# Tuning a minibinder against a DUF2267 domain-containing protein

The binder covers a mostly helical, largely hydrophobic surface on its target, a DUF2267 domain-containing protein from Rhizobiaceae. Leucine, isoleucine, valine, phenylalanine and methionine side chains dominate this patch, with a few polar groups among them. All structures and outcomes here are computed predictions, and binding has not been measured.

Target sequence: MSDLVTRVTENVGIAPAQAEKAIGMMLGFLQREAADGPVARMIEATPGAAELVARFNGEGKSGGLLGKIVGAFGGGVMALGQQLMSEGLSMGEITALAKEVIAYGKEHAGEDTVNEVIDSVPGLRQFV

Starting binder, 67 residues: SRLRAAQAFLSRELSEFKDFTRRNYGDEAPEKLALLNQIDVDEIDDLNTIARILFLMLSVKAAVANQ

Backbone model:
């Protein structure tokens, strides 16, 4: 359905339902953590993105000791990674997912907008 | 066994990560160490949980190195 979901499914090699959830979790993360204006523009320009964010916003919250440790060390990209691993993604798949979402965002919202998003989130540049 | 080897590896990496935490977080280190000290490696019986803790420690080191 969404071209982004298709690209992630094929290029990362995960199931479509898994891809939809992972994309929504990642975009929801960006909404919470990155600069608000550029993220809003990226989501608005990306077909299907707003629906995935709405469906999966708030998914993958960690509890217990690991959640407390992630929070104590600053959360952010670490929290997203933990949430995606809890959904069954390997580190390689998470890296590939991040690169596909960023590439797709650049195609639809422009490189400047997406670079603003990346630069506003500590540690994200390392994975894209 | 793979689990025992993974636990041994995690135990060494966790010990080093506590030292890393002492070196890098100043007055914030005690609270972080208190949480890390609650990790009981011998009670972790699942490779996915070990991998998640290792990923957490690697991610923190990478974030600090990038500052």
């Amino acid at each position: 359905m969404s071209d982004l979901v298709t690209r992630v499914t094929e290029n990362v090699g995960i199931a479509p339902a898994q891809a939809e959830k992972a994309i929504g979790m990642m975009l929801g993360f960006l909404q919470r953590e990155a600069a608000d204006g550029p993220v809003a523009r990226m989501i608005e320009a990306t077909p299907g993105a707003a629906e995935l964010v709405a469906r999966f916003n708030g998914e993958g919250k960690s509890g217990g000791l690991l959640g407390k440790i992630v929070g104590a060390f600053g959360g952010g990209v670490m929290a997203l990674g933990q949430q995606l691993m809890s959904e069954g993604l390997s580190m390689g798949e998470i890296t590939a997912l991040a690169k596909e979402v960023i590439a797709y965002g650049k195609e639809h919202a422009g490189e400047d907008t997406v670079n603003e998003v990346i630069d506003s989130v500590p540690g994200l540049r390392q994975f894209v | 066994s793979r689990l025992r080897a993974a636990q041994a590896f995690l135990s060494r990496e966790l010990s080093e990560f506590k030292d890393f935490t002492r070196r890098n977080y100043g007055d914030e280190a005690p609270e972080k160490l208190a949480l890390l000290n609650q990790i009981d490696v011998d009670e972790i019986d699942d490779l996915n949980t070990i991998a998640r803790i290792l990923f957490l420690m690697l991610s923190v080191k990478a974030a600090v190195a990038n500052q």

Binder helix 1 meets target Phe73 through Phe17, Thr21 and Tyr25. Helix 2 lies along the target from Leu65 to Phe73, while helix 3 presents Arg52, Phe55, Leu56, Ser59 and Val60 to a surface that includes target Met78, Met85 and Met91. Throughout, the residues named with numbers up to 60 are the binder's, and those from 65 upward are the target's.

## Candidate 1: R52F and S59Q

With R52F and S59Q, the binder outperforms the starting design in silico by a wide margin. Arg52 touches target Leu66 and Ser86 and hydrogen-bonds to Gln82. Phe52 trades those bonds for contact with Leu66, Val70, Met78, Gly81, Gln82, Met85 and Met91, a mostly nonpolar pocket that plausibly suits a ring better than a charge. Gln59 keeps serine's contact with target Met78 and also reaches the Gly123 backbone with a hydrogen bond. Either mutation could drive the gain, and both are carried forward.

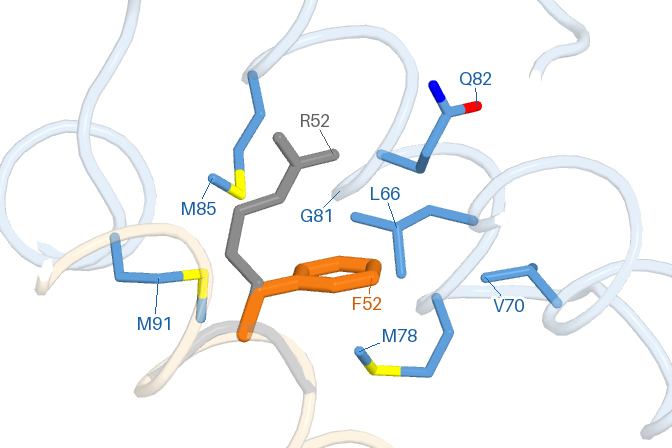
R52F among target Leu66, Val70, Met78, Met85 and Met91, with the old binder laid onto the new pose, the old side chain gray, the new one orange and target residues blue. Each close-up shows one of several predicted models, with close polar atoms joined by dashes; the text follows the consensus of the predictions, so the two can differ.

## Candidate 2: F17R and F52M

F17R with F52M is predicted to be severely damaging relative to candidate 1. The binder cannot be placed reliably, so its new contacts are unknown. A charge beside target Phe73 and the loss of the pocket's ring are both possible causes.

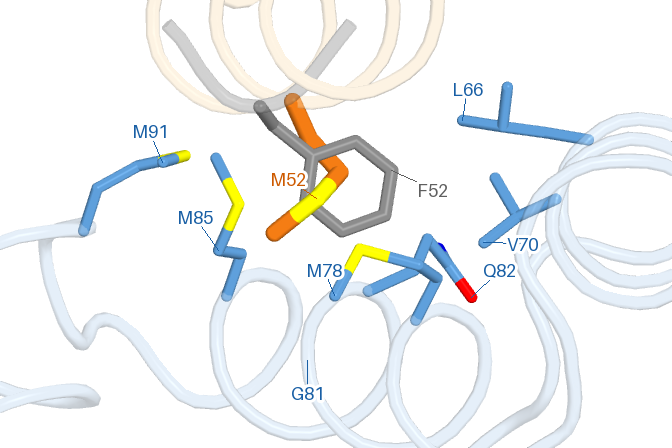
F52M beside target Leu66, Met78, Met85 and Met91.

## Candidate 3: K32L and F52Q

Under K32L and F52Q, the modelled interface deteriorates sharply. In helix 2, Leu32 still touches target Ala72 and Phe73 but lacks lysine's hydrogen bond to the Ala72 backbone. Gln52 makes a backbone hydrogen bond to target Gln82 yet loses Val70, Met78 and Met91, suggesting a poorly filled pocket.

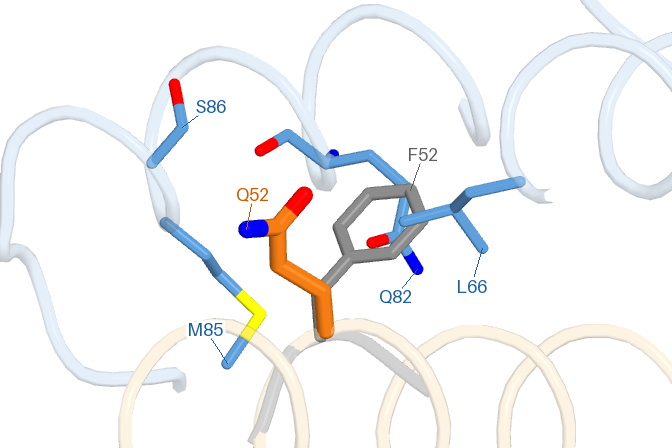
F52Q with target Leu66, Gln82, Met85 and Ser86, overlaid on the new pose.

## Candidate 4: F52A and Q59N

F52A plus Q59N is predicted to destabilize the complex greatly. The binder shifts, and the small Ala52 reaches only target Gln82 and Ser86. Asn59, one methylene shorter than glutamine, retains target Met78 but loses the bond to Gly123.

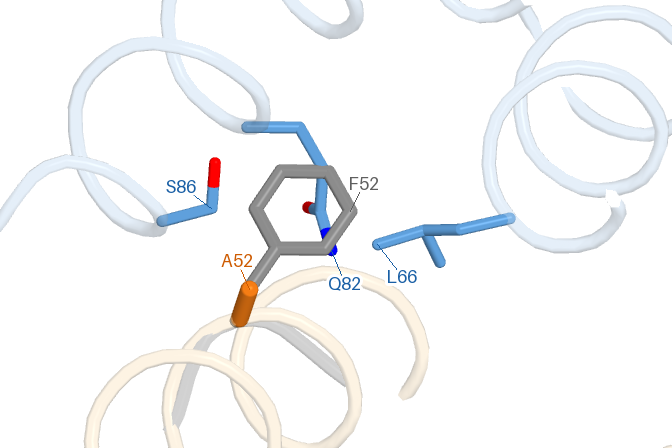
F52A with target Leu66, Gln82 and Ser86, overlaid on the new pose.

## Candidate 5: F52V and F55T

Carrying F52V and F55T, this candidate heavily underperforms candidate 1 in silico. No dependable complex emerges. Small, branched side chains replace two helix 3 rings, probably leaving too little nonpolar surface for target Met78 and Met91.

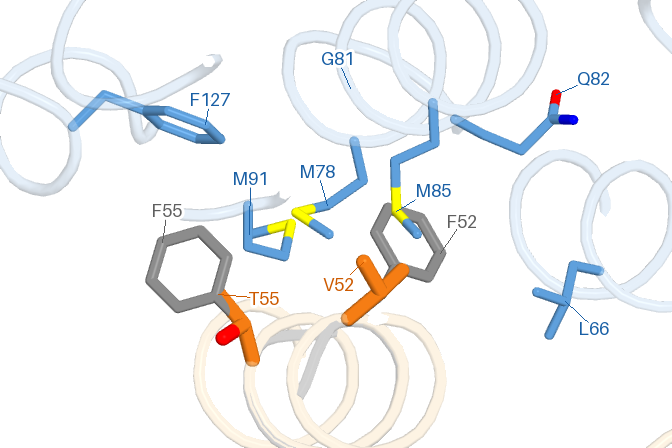
F52V and F55T laid onto the earlier pose, near target Met78, Met85, Met91 and Phe127.

## Candidate 6: F52H and L56Q

F52H and L56Q together are predicted to be highly damaging, and the binder's position is uncertain. Both put polar groups where nonpolar side chains meet target Val70 and Met78, a likely mismatch even though histidine retains a ring.

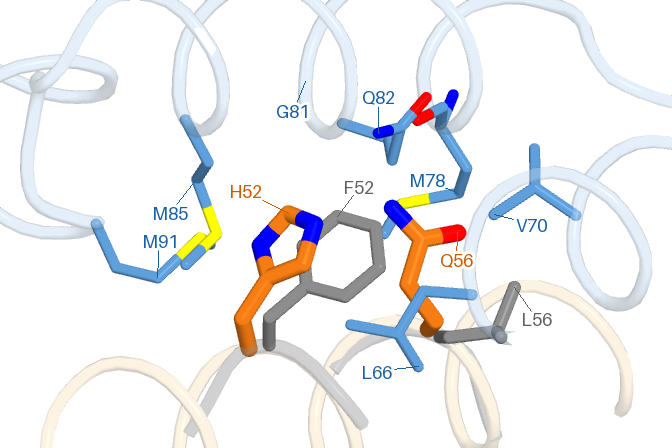
F52H and L56Q laid onto the earlier pose, near target Leu66, Val70 and Met78.

## Candidate 7: T49V and F55I

With T49V and F55I, the modelled interface improves over candidate 1. Val49, like the threonine it replaces in helix 3, only grazes target Leu66 and Met85. Ile55 keeps target Met78 and Phe127 while giving up Met91. These contacts do not explain the gain. Both mutations are kept, making this the best design so far.

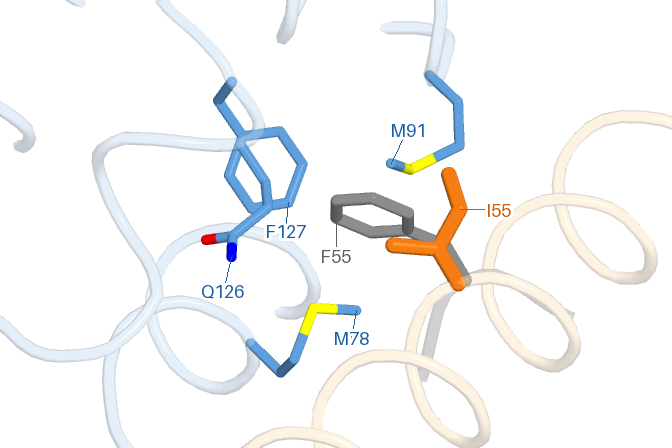
F55I beside target Met78, Met91, Gln126 and Phe127.

## Candidate 8: K32N and Q38M

The helix 2 mutations K32N and Q38M are predicted to destabilize the complex strongly compared with candidate 7. There is no trustworthy placement to inspect. Asn32 may be too short to reach the target's Ala72 backbone, though replacing Gln38 beside target Leu65 could also matter.

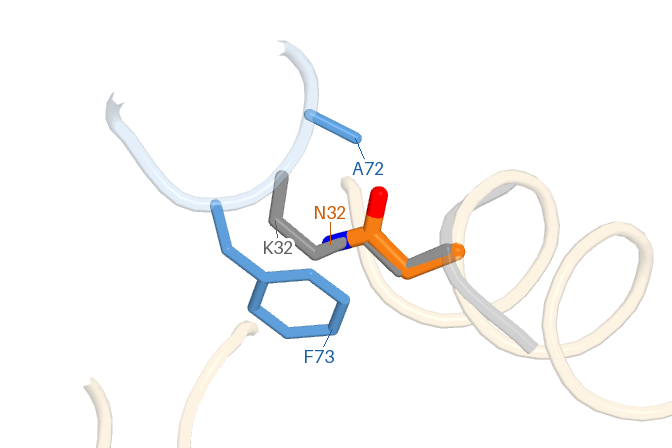
K32N laid onto the earlier pose, near target Ala72 and Phe73.

## Candidate 9: K32L and I53F

Pairing K32L with I53F gives a binder that underperforms badly in silico, with its binding mode unresolved. Leucine cannot supply lysine's side-chain hydrogen bond, and a ring in place of Ile53 might crowd target Leu66.

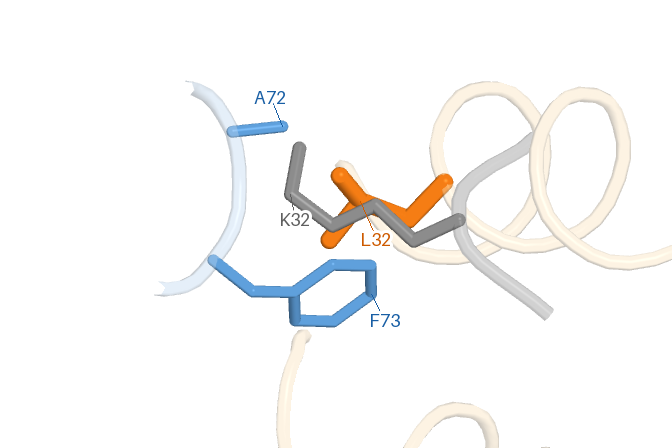
K32L beside target Ala72 and Phe73.

## Candidate 10: K32A and I55M

K32A with I55M is predicted to be very damaging, and the model settles on no reliable arrangement. Alanine removes most of the side chain that meets target Ala72 and Phe73, while methionine brings more flexibility to the position facing Met78 and Phe127. Either could contribute.

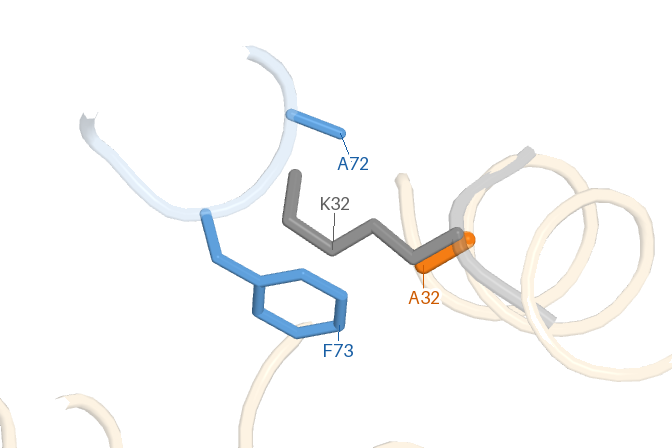
K32A laid onto the earlier pose, near target Ala72 and Phe73.

## Candidate 11: I55F and L56F

The combination of I55F and L56F underperforms candidate 7 in silico. Phe55 regains target Met91, and Phe56 adds Ile69 and Phe73 to leucine's contacts. However, the hydrogen bonds from binder Asn48 and Gln59 to the backbones of target Met91 and Gly123 disappear. The extra bulk may hold helix 3 out of position for them.

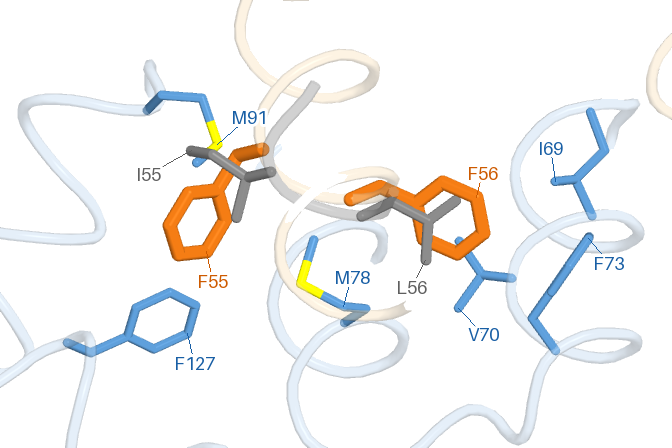
L56F and I55F among target Ile69, Val70, Phe73, Met78, Met91 and Phe127.

## Candidate 12: I39L and F52L

After I39L and F52L, the modelled interface deteriorates markedly. Leu39, in a binder loop, keeps target Ile69 and adds Leu65. Leu52 holds target Leu66, Gln82 and Met85 but misses Val70, Met78, Gly81 and Met91, and the bonds from Asn48 and Gln59 are lost. Hydrophobicity alone seems insufficient at position 52.

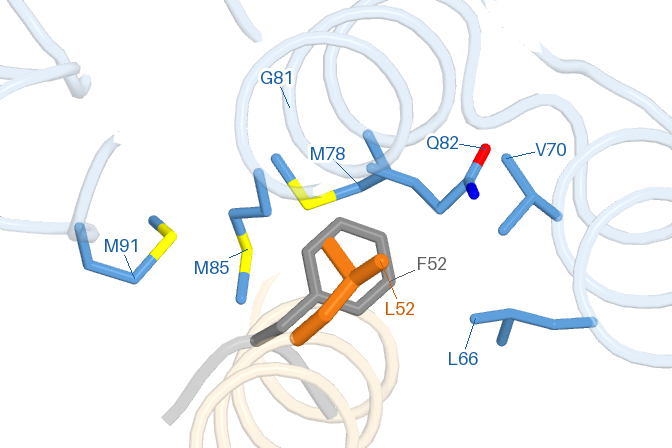
F52L among target Leu66, Val70, Met78, Met85 and Met91.

## Candidate 13: N48G and Q59F

N48G and Q59F are predicted to destabilize the complex substantially. Gly48 loses target Ser90 and the Met91 bond, merely brushing Met85, and glycine may also loosen helix 3. Phe59 rests against target Met78 and Gly123, but its ring cannot replace glutamine's hydrogen bond.

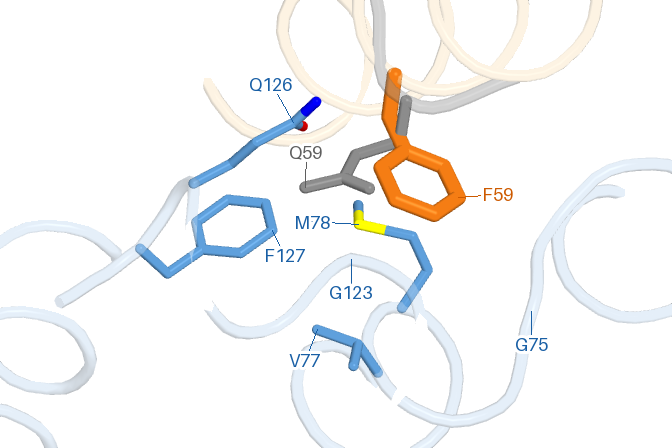
Q59F beside target Val77, Met78, Gly123 and Phe127.

## Candidate 14: I39R and Q59I

With I39R and Q59I, the binder greatly underperforms the best design so far in silico. Its docking is too uncertain to interpret. Plausible costs are a charge next to target Ile69 and removal of the amide that bonds to Gly123.

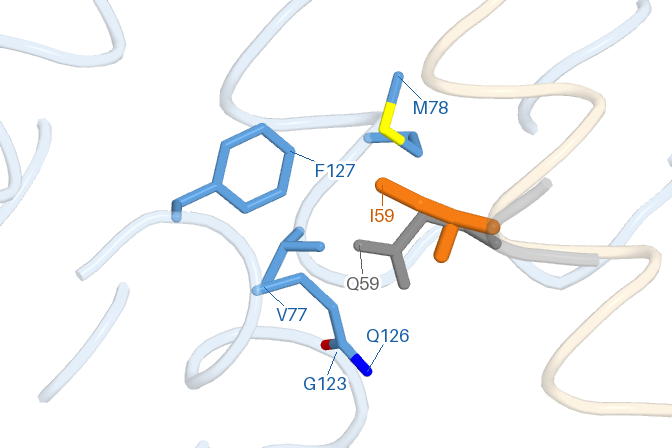
Q59I laid onto the earlier pose, near target Val77, Met78 and Gly123.

## Candidate 15: N48L and F52T

Introducing N48L and F52T is predicted to be severely damaging, and no credible geometry results. Leu48 lacks asparagine's polar group, and Thr52 is probably too small and polar for the target's methionine-lined pocket.

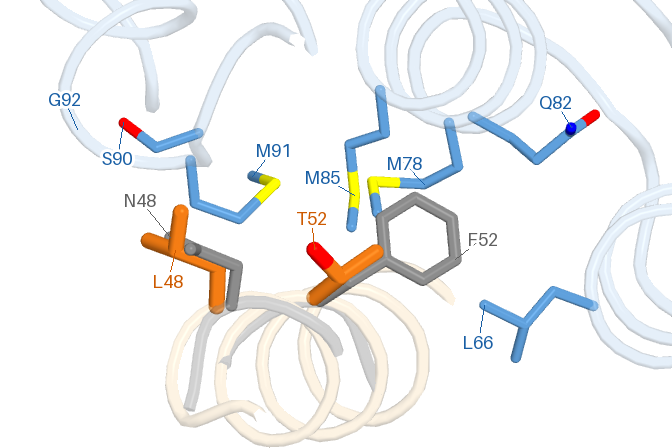
F52T and N48L laid onto the earlier pose, near target Met78, Met85, Ser90 and Met91.

## Candidate 16: N48E and F52A

N48E alongside F52A is predicted to destabilize the complex strongly. The binder's placement is unreliable. An emptied pocket would fit candidate 4, although the new charge near target Ser90 cannot be excluded.

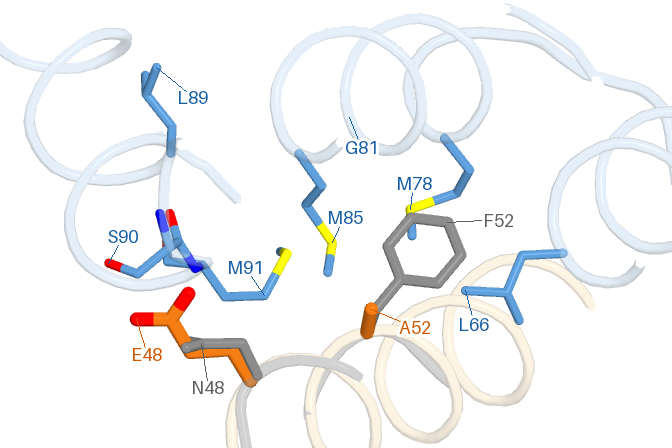
F52A and N48E laid onto the earlier pose, near target Leu66, Met85, Ser90 and Met91.

## Candidate 17: N48E and Q59S

With N48E and Q59S, the modelled interface deteriorates relative to candidate 7. Glu48 preserves the contact with target Ser90 and the bond to Met91. Ser59 loses the Gly123 bond and scarcely reaches Met78, while binder Ile53 and Ile55 lose target Leu66 and Phe127, respectively. The contacts point toward Q59S, but its effect is not isolated.

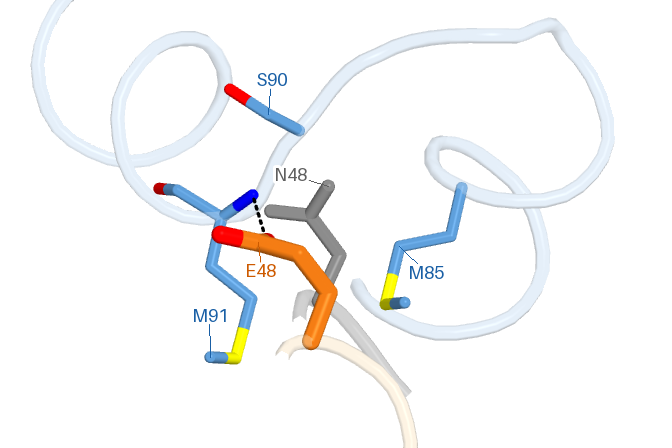
N48E beside target Met85, Ser90 and Met91.

## The resulting design and what the target favors

Candidate 7 is the overall best. It carries T49V, R52F, F55I and S59Q, far outperforms the start in silico, and has a confidently predicted interface.

Final binder: SRLRAAQAFLSRELSEFKDFTRRNYGDEAPEKLALLNQIDVDEIDDLNVIAFILILMLQVKAAVANQ

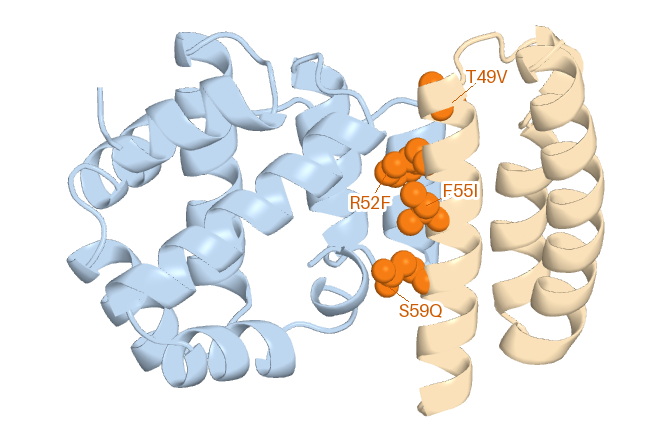
The whole final complex, with the target pale blue, the binder pale orange and side chains that differ from the start as orange spheres.

Because mutations come in pairs, preferences at single positions are inferences. The predictions most consistently favor phenylalanine at binder position 52, filling the pocket of target Leu66, Val70, Met78, Met85 and Met91. Every candidate that replaces it, whether with a small, polar or aliphatic residue, fares far worse. Nearby, they favor the medium-sized nonpolar Ile55 and Leu56 over a pair of rings, with Val49 at the margin.

Around this core, the predictions favor polar side chains that reach the target backbone: Lys32 to Ala72, Asn48 to Met91 and Gln59 to Gly123. Glutamate can also make the bond from position 48. They likewise favor keeping binder Phe17 against target Phe73 and binder Ile39 against target Ile69. The changes to avoid are charges at these nonpolar contacts, loss of the backbone-bonding groups, and added bulk that gains contact at the expense of hydrogen bonds.